Mutating a nanobody against a bacterial DUF2203 family protein

The starting design is a nanobody that sits across helices and loops of its target, a bacterial DUF2203 family protein, using all three CDR loops and part of its framework.

Target: MPFSDFRVFTIEEANALVPKIARLTERTQRRLDALGAPVDGDKDGLDDAARRIIETWARSVLVHGGQPKGVFTVDFRAPDPNLLWCWAPGERAICHRHFTWESFRDRVSISQRDDFWPGRN

Starting design: QVQLVESGGALVQPGGSLRLSCAASGFTFEPLFMRWYRQAPGKEREWVAGMLVHNGRTSYEDSVKGRFTISRDDARNTVYLQMNSLKPEDTAVYYCNVFSNPSYWGQGTQVTVSS

Numbering runs sequentially along each chain, not by an antibody scheme. CDR1 reaches from target Ala50 to the target loop around Val71, CDR2 meets target Asp33, and CDR3 rests on the helix bearing target Asp47 and Arg51. Framework residues Tyr37 and Trp47 hold the target's Val39 to Gly41 loop. Every structure and every effect on binding here comes from computation, not experiment. Each design is made from the current lead, which at first is the starting design.

1. Q: Asn55 in CDR2 hydrogen-bonds to target Asp33. Can I order Asn55Pro without worrying about losing binding?

A: No, predicted binding drops sharply. The variant has no reliable pose, so its contacts are unknown. Proline cannot donate a hydrogen bond and restricts the backbone, either of which could loosen CDR2's hold on the acidic side chain.

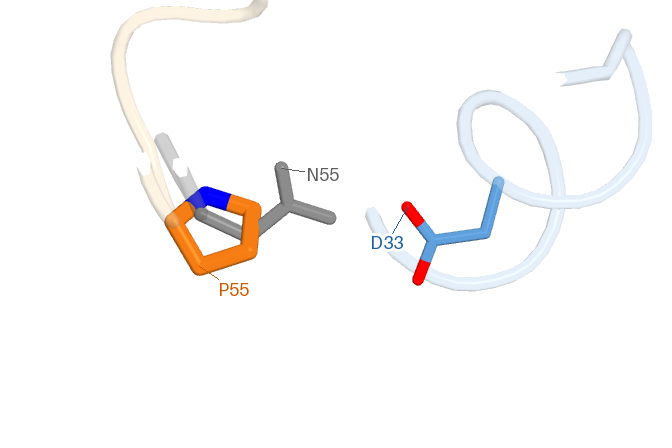
Asn55Pro beside target Asp33, overlaid on the earlier design's pose, with the old side chain gray, the new one orange and the target blue. Only one of the repeated predictions is pictured each time, with dashes for its possible hydrogen bonds; a bond that most other predictions lack is treated as absent in the text.

2. Q: Leu32 in CDR1 packs against the target's own Leu32 and Val71, Ser59 in CDR2 grazes target Ala37 to Val39, and Phe99 in CDR3 lies on target Asp47 and Arg51. Is the Leu32Gln, Ser59Phe, Phe99His variant predicted to be the better binder?

A: No, it is predicted to be far worse, and its placement is uncertain. More polar residues at 32 and 99 may weaken packing, or the ring at 59 may crowd the target loop, but the effects cannot be separated.

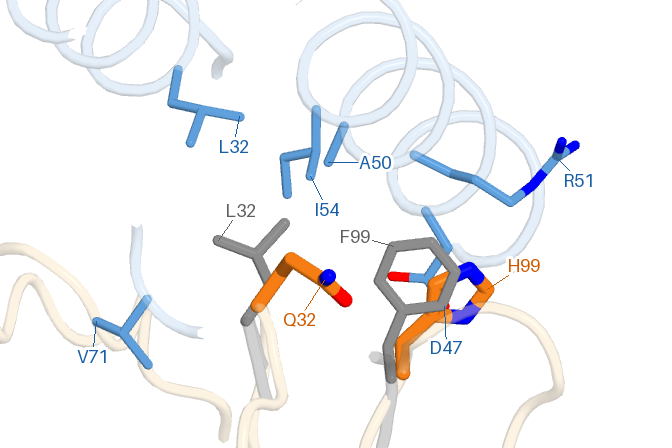
Leu32Gln and Phe99His with target Leu32, Asp47, Arg51 and Val71.

3. Q: Phe33 in CDR1 rests on target Ala50. Where does Phe33Leu land relative to the current lead?

A: Far below it in predicted binding, with no dependable pose. Leucine is still hydrophobic, so greasiness alone seems insufficient, and shape probably matters in this version of CDR1.

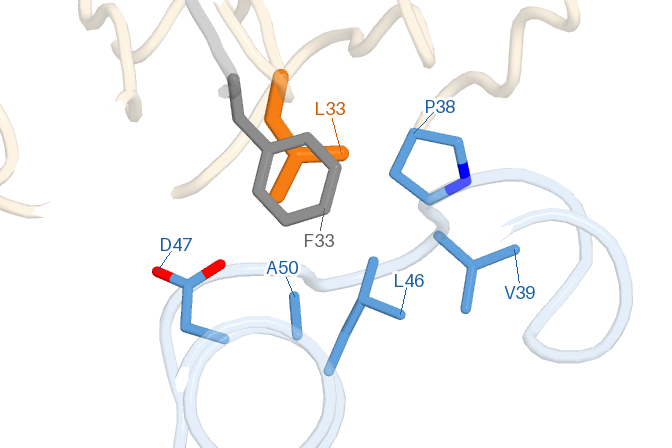
Phe33Leu with target Pro38, Leu46 and Ala50.

4. Q: The same Phe33 covers the small side chain of target Ala50. Can I order Phe33Pro without risking binding?

A: No, binding is expected to fall steeply. The complex cannot be modelled with confidence. Proline probably reaches the target helix poorly and may also distort CDR1.

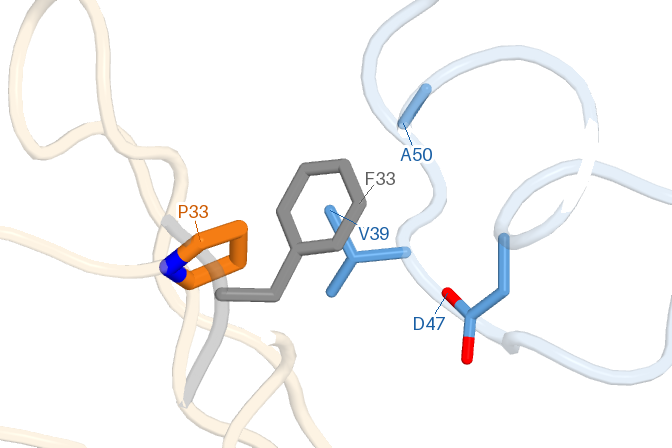
Phe33Pro overlaid on the earlier design's pose, with target Val39, Asp47 and Ala50.

5. Q: Glu30 in CDR1 brushes target Lys69 to Val71, while Gly50 in CDR2 makes no consistent contact. Is the Glu30Ile, Gly50Thr variant predicted to be the better binder?

A: No, it is predicted to be much worse, and no trustworthy pose shows why. Both new side chains branch close to the backbone and may be hard to accommodate, though neither is tested alone.

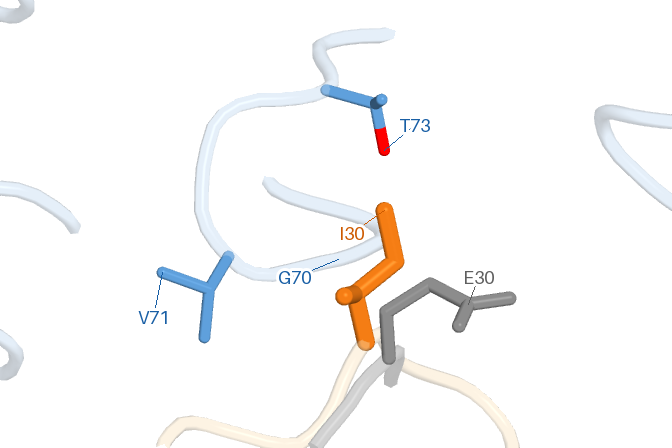
Glu30Ile overlaid on the earlier design's pose, with target Gly70, Val71 and Thr73.

6. Q: Arg35 in CDR1 forms a salt bridge with target Asp47 and a hydrogen bond to the backbone of target Val39. Where does Arg35Leu land relative to the current lead?

A: The prediction puts it far below, without a reliable pose. Leucine can make neither interaction, so the likely cost is a long, charged link between the target's loop and helix.

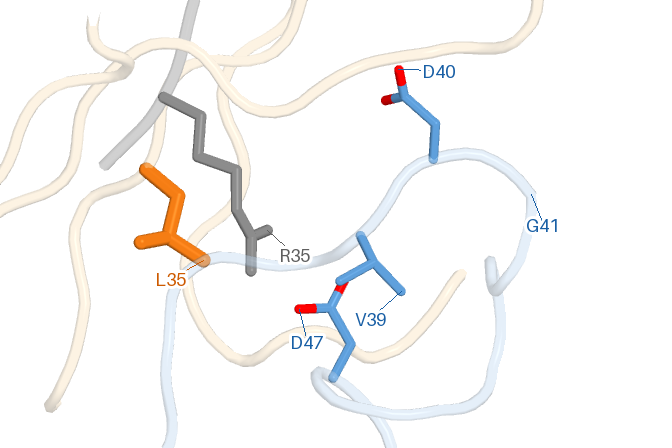
Arg35Leu with target Val39, Asp40, Gly41 and Asp47.

7. Q: Gly50 has no regular partner on the target, and Phe99 lies against target Asp47 and Arg51. Can I order Gly50Thr with Phe99Trp without worrying about losing binding?

A: No, a large drop is predicted. Trp99 keeps the old contacts and adds target Ala50, and Thr50 grazes target Pro38. However, Arg35 loses its hydrogen bond to target Val39, and Tyr37 its bond to target Asp40. Those losses may outweigh the added packing, and either mutation could contribute.

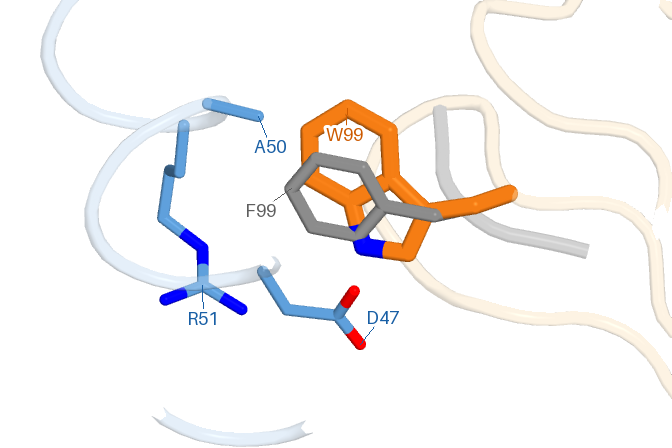
Phe99Trp with target Asp47, Ala50 and Arg51.

8. Q: Gly50 has neither a side chain nor a lasting target contact. Is the variant with Gly50Leu alone predicted to be the better binder?

A: No, it is predicted to be worse. Leu50 only brushes target Pro38, the same Arg35 and Tyr37 hydrogen bonds disappear, and Trp47 comes off target Val39. A side chain at 50 seems to keep this target loop from seating, which could also account for part of design 7's result.

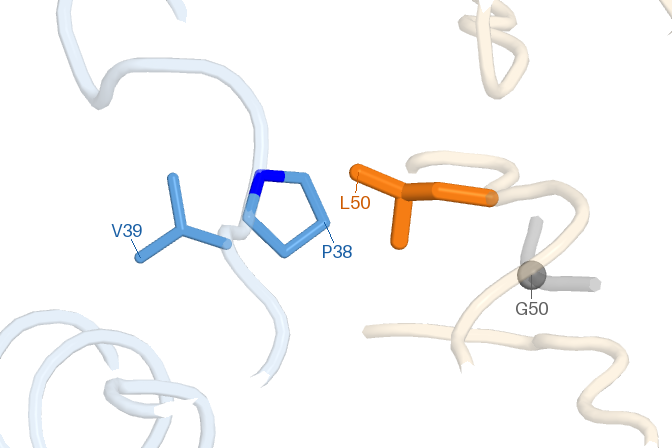
Gly50Leu with target Pro38 and Val39.

9. Q: Leu52 in CDR2 makes only glancing contact with target Asp33. Where does Leu52Met land relative to the current lead?

A: Above it in predicted binding, so this design becomes the current lead. Met52 packs against target Pro38, and nearby Arg57 gains contact with target Gly36. The longer, unbranched methionine probably reaches a nonpolar surface that leucine misses.

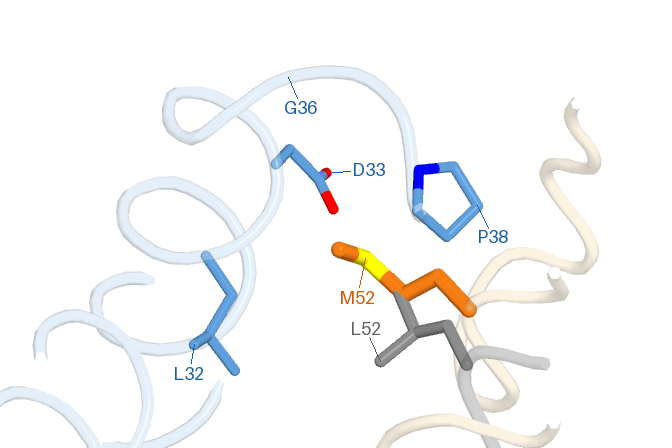
Leu52Met with target Leu32, Asp33, Gly36 and Pro38.

10. Q: Arg35 links target Val39 and Asp47, Phe99 rests on target Asp47 and Arg51, and Asn101 in CDR3 also meets that arginine. Can I order Arg35Val, Phe99His and Asn101Glu together without losing binding?

A: No, predicted binding falls heavily, and the pose is unresolved. Removing the Arg35 salt bridge is a plausible cause, as in design 6, but the CDR3 mutations may add to it.

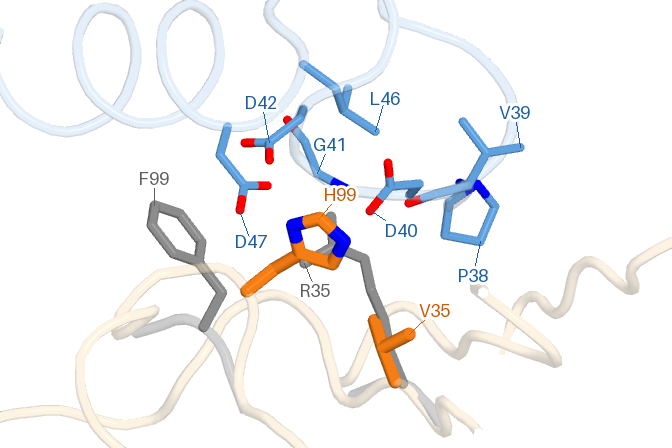
Arg35Val and Phe99His overlaid on the earlier design's pose, with target Val39, Asp40, Leu46 and Asp47.

11. Q: Nanobody Leu32 touches target Leu32, and Phe99 covers target Asp47 and Arg51. Is the Leu32Phe, Phe99Leu variant predicted to be the better binder?

A: No, it is predicted to be far worse. Phe32 reaches target Ile54 and Gly70 to Phe72, while Leu99 keeps only target Asp47. Elsewhere, Phe29 gains target Trp57, but Phe33 leaves target Leu46 and Tyr37 loses its hydrogen bond to target Asp40. The losses may outweigh the gains, though this pair alone cannot show which mutation is responsible.

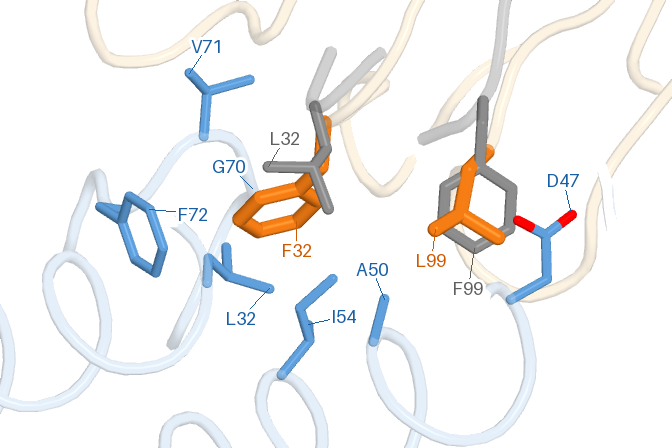
Leu32Phe and Phe99Leu with target Leu32, Asp47, Ile54, Val71 and Phe72.

12. Q: In the current lead, Gly50 lightly touches target Pro38. Where does Gly50Tyr land relative to that lead?

A: Far below it, by prediction. Tyr50 packs against target Pro38, and nanobody Ser103 gains a hydrogen bond to target Asp47. Yet the bonds from Arg35 and Tyr37 to target Val39 and Asp40 are lost again, suggesting that the target loop needs the room glycine leaves.

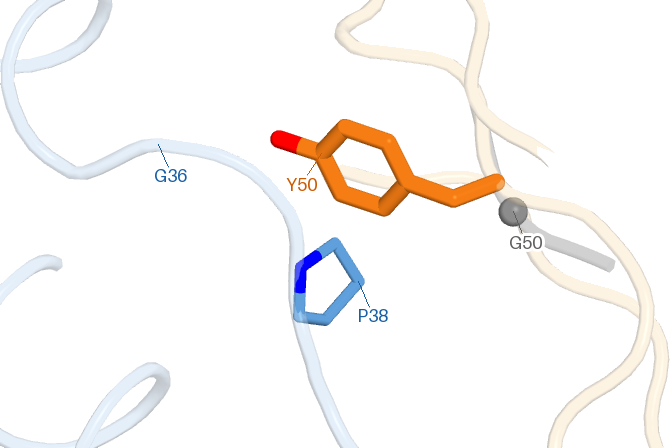
Gly50Tyr with target Gly36 and Pro38.

13. Q: In CDR1, Phe29 lies on target Lys69 and Gly70, Leu32 on target Leu32, and Phe33 on target Pro38, Leu46 and Ala50. Can I order Phe29Leu, Leu32Phe and Phe33Ile together without worrying about losing binding?

A: Yes, binding is predicted to improve, and all three join Met52 in the current lead. The nanobody shifts, and Arg35 trades target Asp47 for Asp48. Phe32 nestles against target Ile54, Trp57 and Lys69 to Phe72, Ile33 meets target Ala50 and Ile54, and Leu29 has no stable contact. The ring at 32 plausibly suits this largely hydrophobic patch. Since design 11 also carries it, any benefit seems to depend on the accompanying residues.

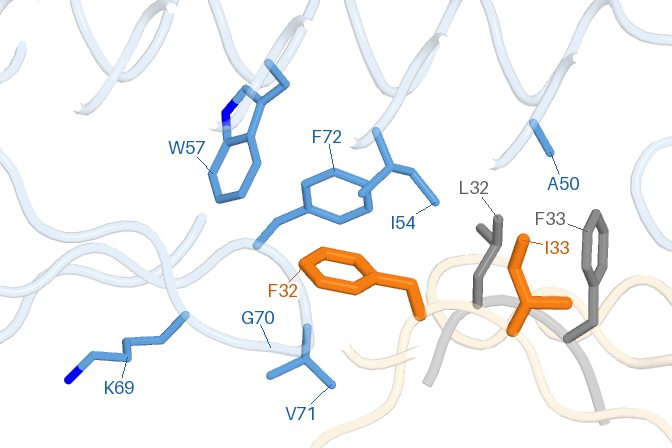
Leu32Phe and Phe33Ile with target Ala50, Ile54, Trp57, Val71 and Phe72.

14. Q: Phe99 now rests on target Arg51, Ile54 and Glu55. Is the Phe99Leu variant predicted to be the better binder?

A: No, it is predicted to be worse. Leu99 touches target Ala50, Arg51 and Ile54, and Pro31 gains a backbone hydrogen bond with target Val71. However, Ile33 loses its packing on the helix, and Arg35 its bond to target Val39. The flat ring at 99 may help seat these neighbours.

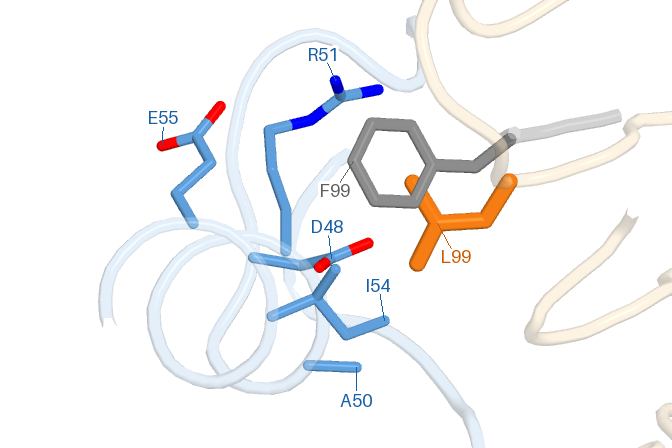
Phe99Leu with target Ala50, Arg51, Ile54 and Glu55.

15. Q: Phe32 occupies the patch around target Ile54 and Val71. In CDR2, His54 packs against target Gln29, Leu32 and Phe72, and both His54 and Asn55 hydrogen-bond to target Asp33. Where does the Phe32Leu, His54Phe, Asn55Ser variant land relative to the current lead?

A: Far below it in predicted binding. The nanobody moves, and its Leu32 retains only target Ile54 and Val71. Phe54 still meets target Gln29 and Phe72, but neither it nor Ser55 bonds to target Asp33, which pairs with Arg57 instead. Thinner packing and lost hydrogen bonds could both contribute.

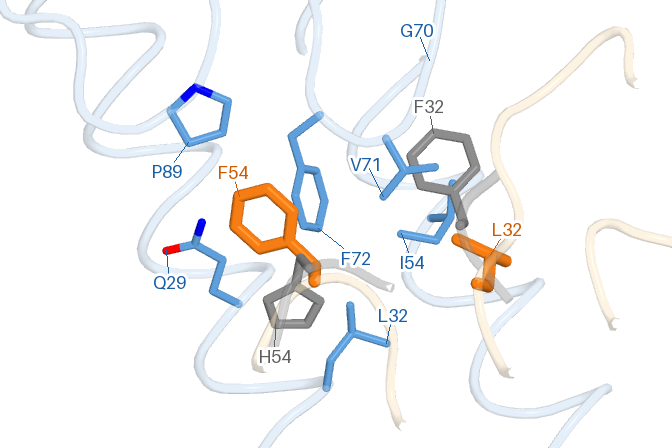
Phe32Leu and His54Phe with target Gln29, Ile54, Val71 and Phe72.

16. Q: Glu30 now packs against target Gly70 and hydrogen-bonds to the backbone of target Phe104, while Pro102 in CDR3 has no persistent contact. Can I order Glu30Gly with Pro102Gly without risking binding?

A: Yes, binding is expected to improve, making this the current lead. The pose adjusts so that Gly30 and Thr28 both form backbone hydrogen bonds with target Gly70. Thr28 also meets target Lys69, and Leu29 target Pro68, although Phe32 and Ile33 give up some packing. Glycine may let CDR1 approach the target backbone more closely. Gly102 still has no regular partner, but an indirect contribution cannot be excluded.

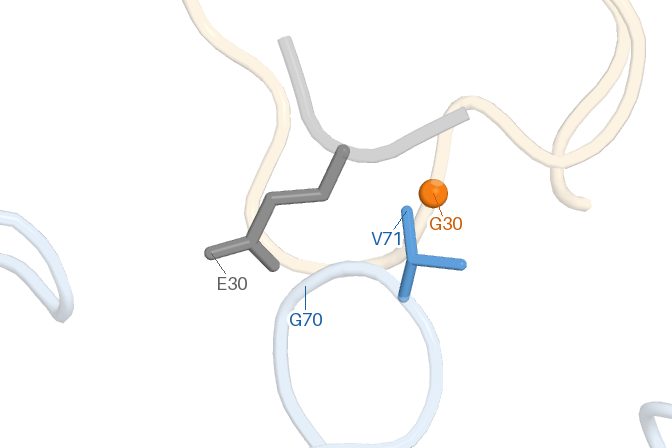
Glu30Gly with target Gly70 and Val71, the earlier nanobody overlaid on the variant's pose.

The best design overall is design 16, which carries Phe29Leu, Glu30Gly, Leu32Phe, Phe33Ile, Leu52Met and Pro102Gly. It is predicted to bind far better than the starting design, and its interface is modelled with confidence.

Final design: QVQLVESGGALVQPGGSLRLSCAASGFTLGPFIMRWYRQAPGKEREWVAGMMVHNGRTSYEDSVKGRFTISRDDARNTVYLQMNSLKPEDTAVYYCNVFSNGSYWGQGTQVTVSS

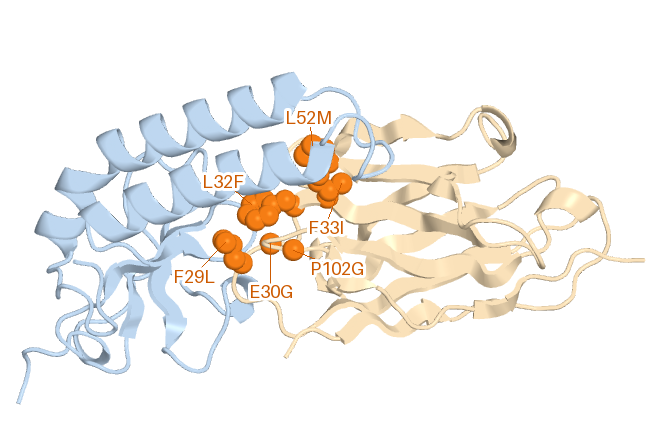
The whole final complex, with the target pale blue, the nanobody pale orange and side chains that differ from the start as orange spheres.

Against this target, the predictions favor preserving the polar anchors. These are a long, positive Arg35 for target Val39 and Asp47 (its partner again in the final pose), Tyr37 for target Asp40 and Gly41, and the hydrogen-bond donors His54 and Asn55 for target Asp33. For packing, they favor flexible Met52 on target Pro38 and aromatic Phe99 on the helix around target Arg51, with Trp47 retained against target Val39. In CDR1, they favor a ring at 32 against target Ile54, Val71 and Phe72, accompanied by Leu29 and Ile33, and glycine at 30 beside target Gly70, though these are supported only in combinations.

The predictions argue against a side chain at 50, proline at 33 or 55, and leucine alone at 33, 35 or 99. They also disfavor extra packing that costs the hydrogen bonds to target Val39 and Asp40.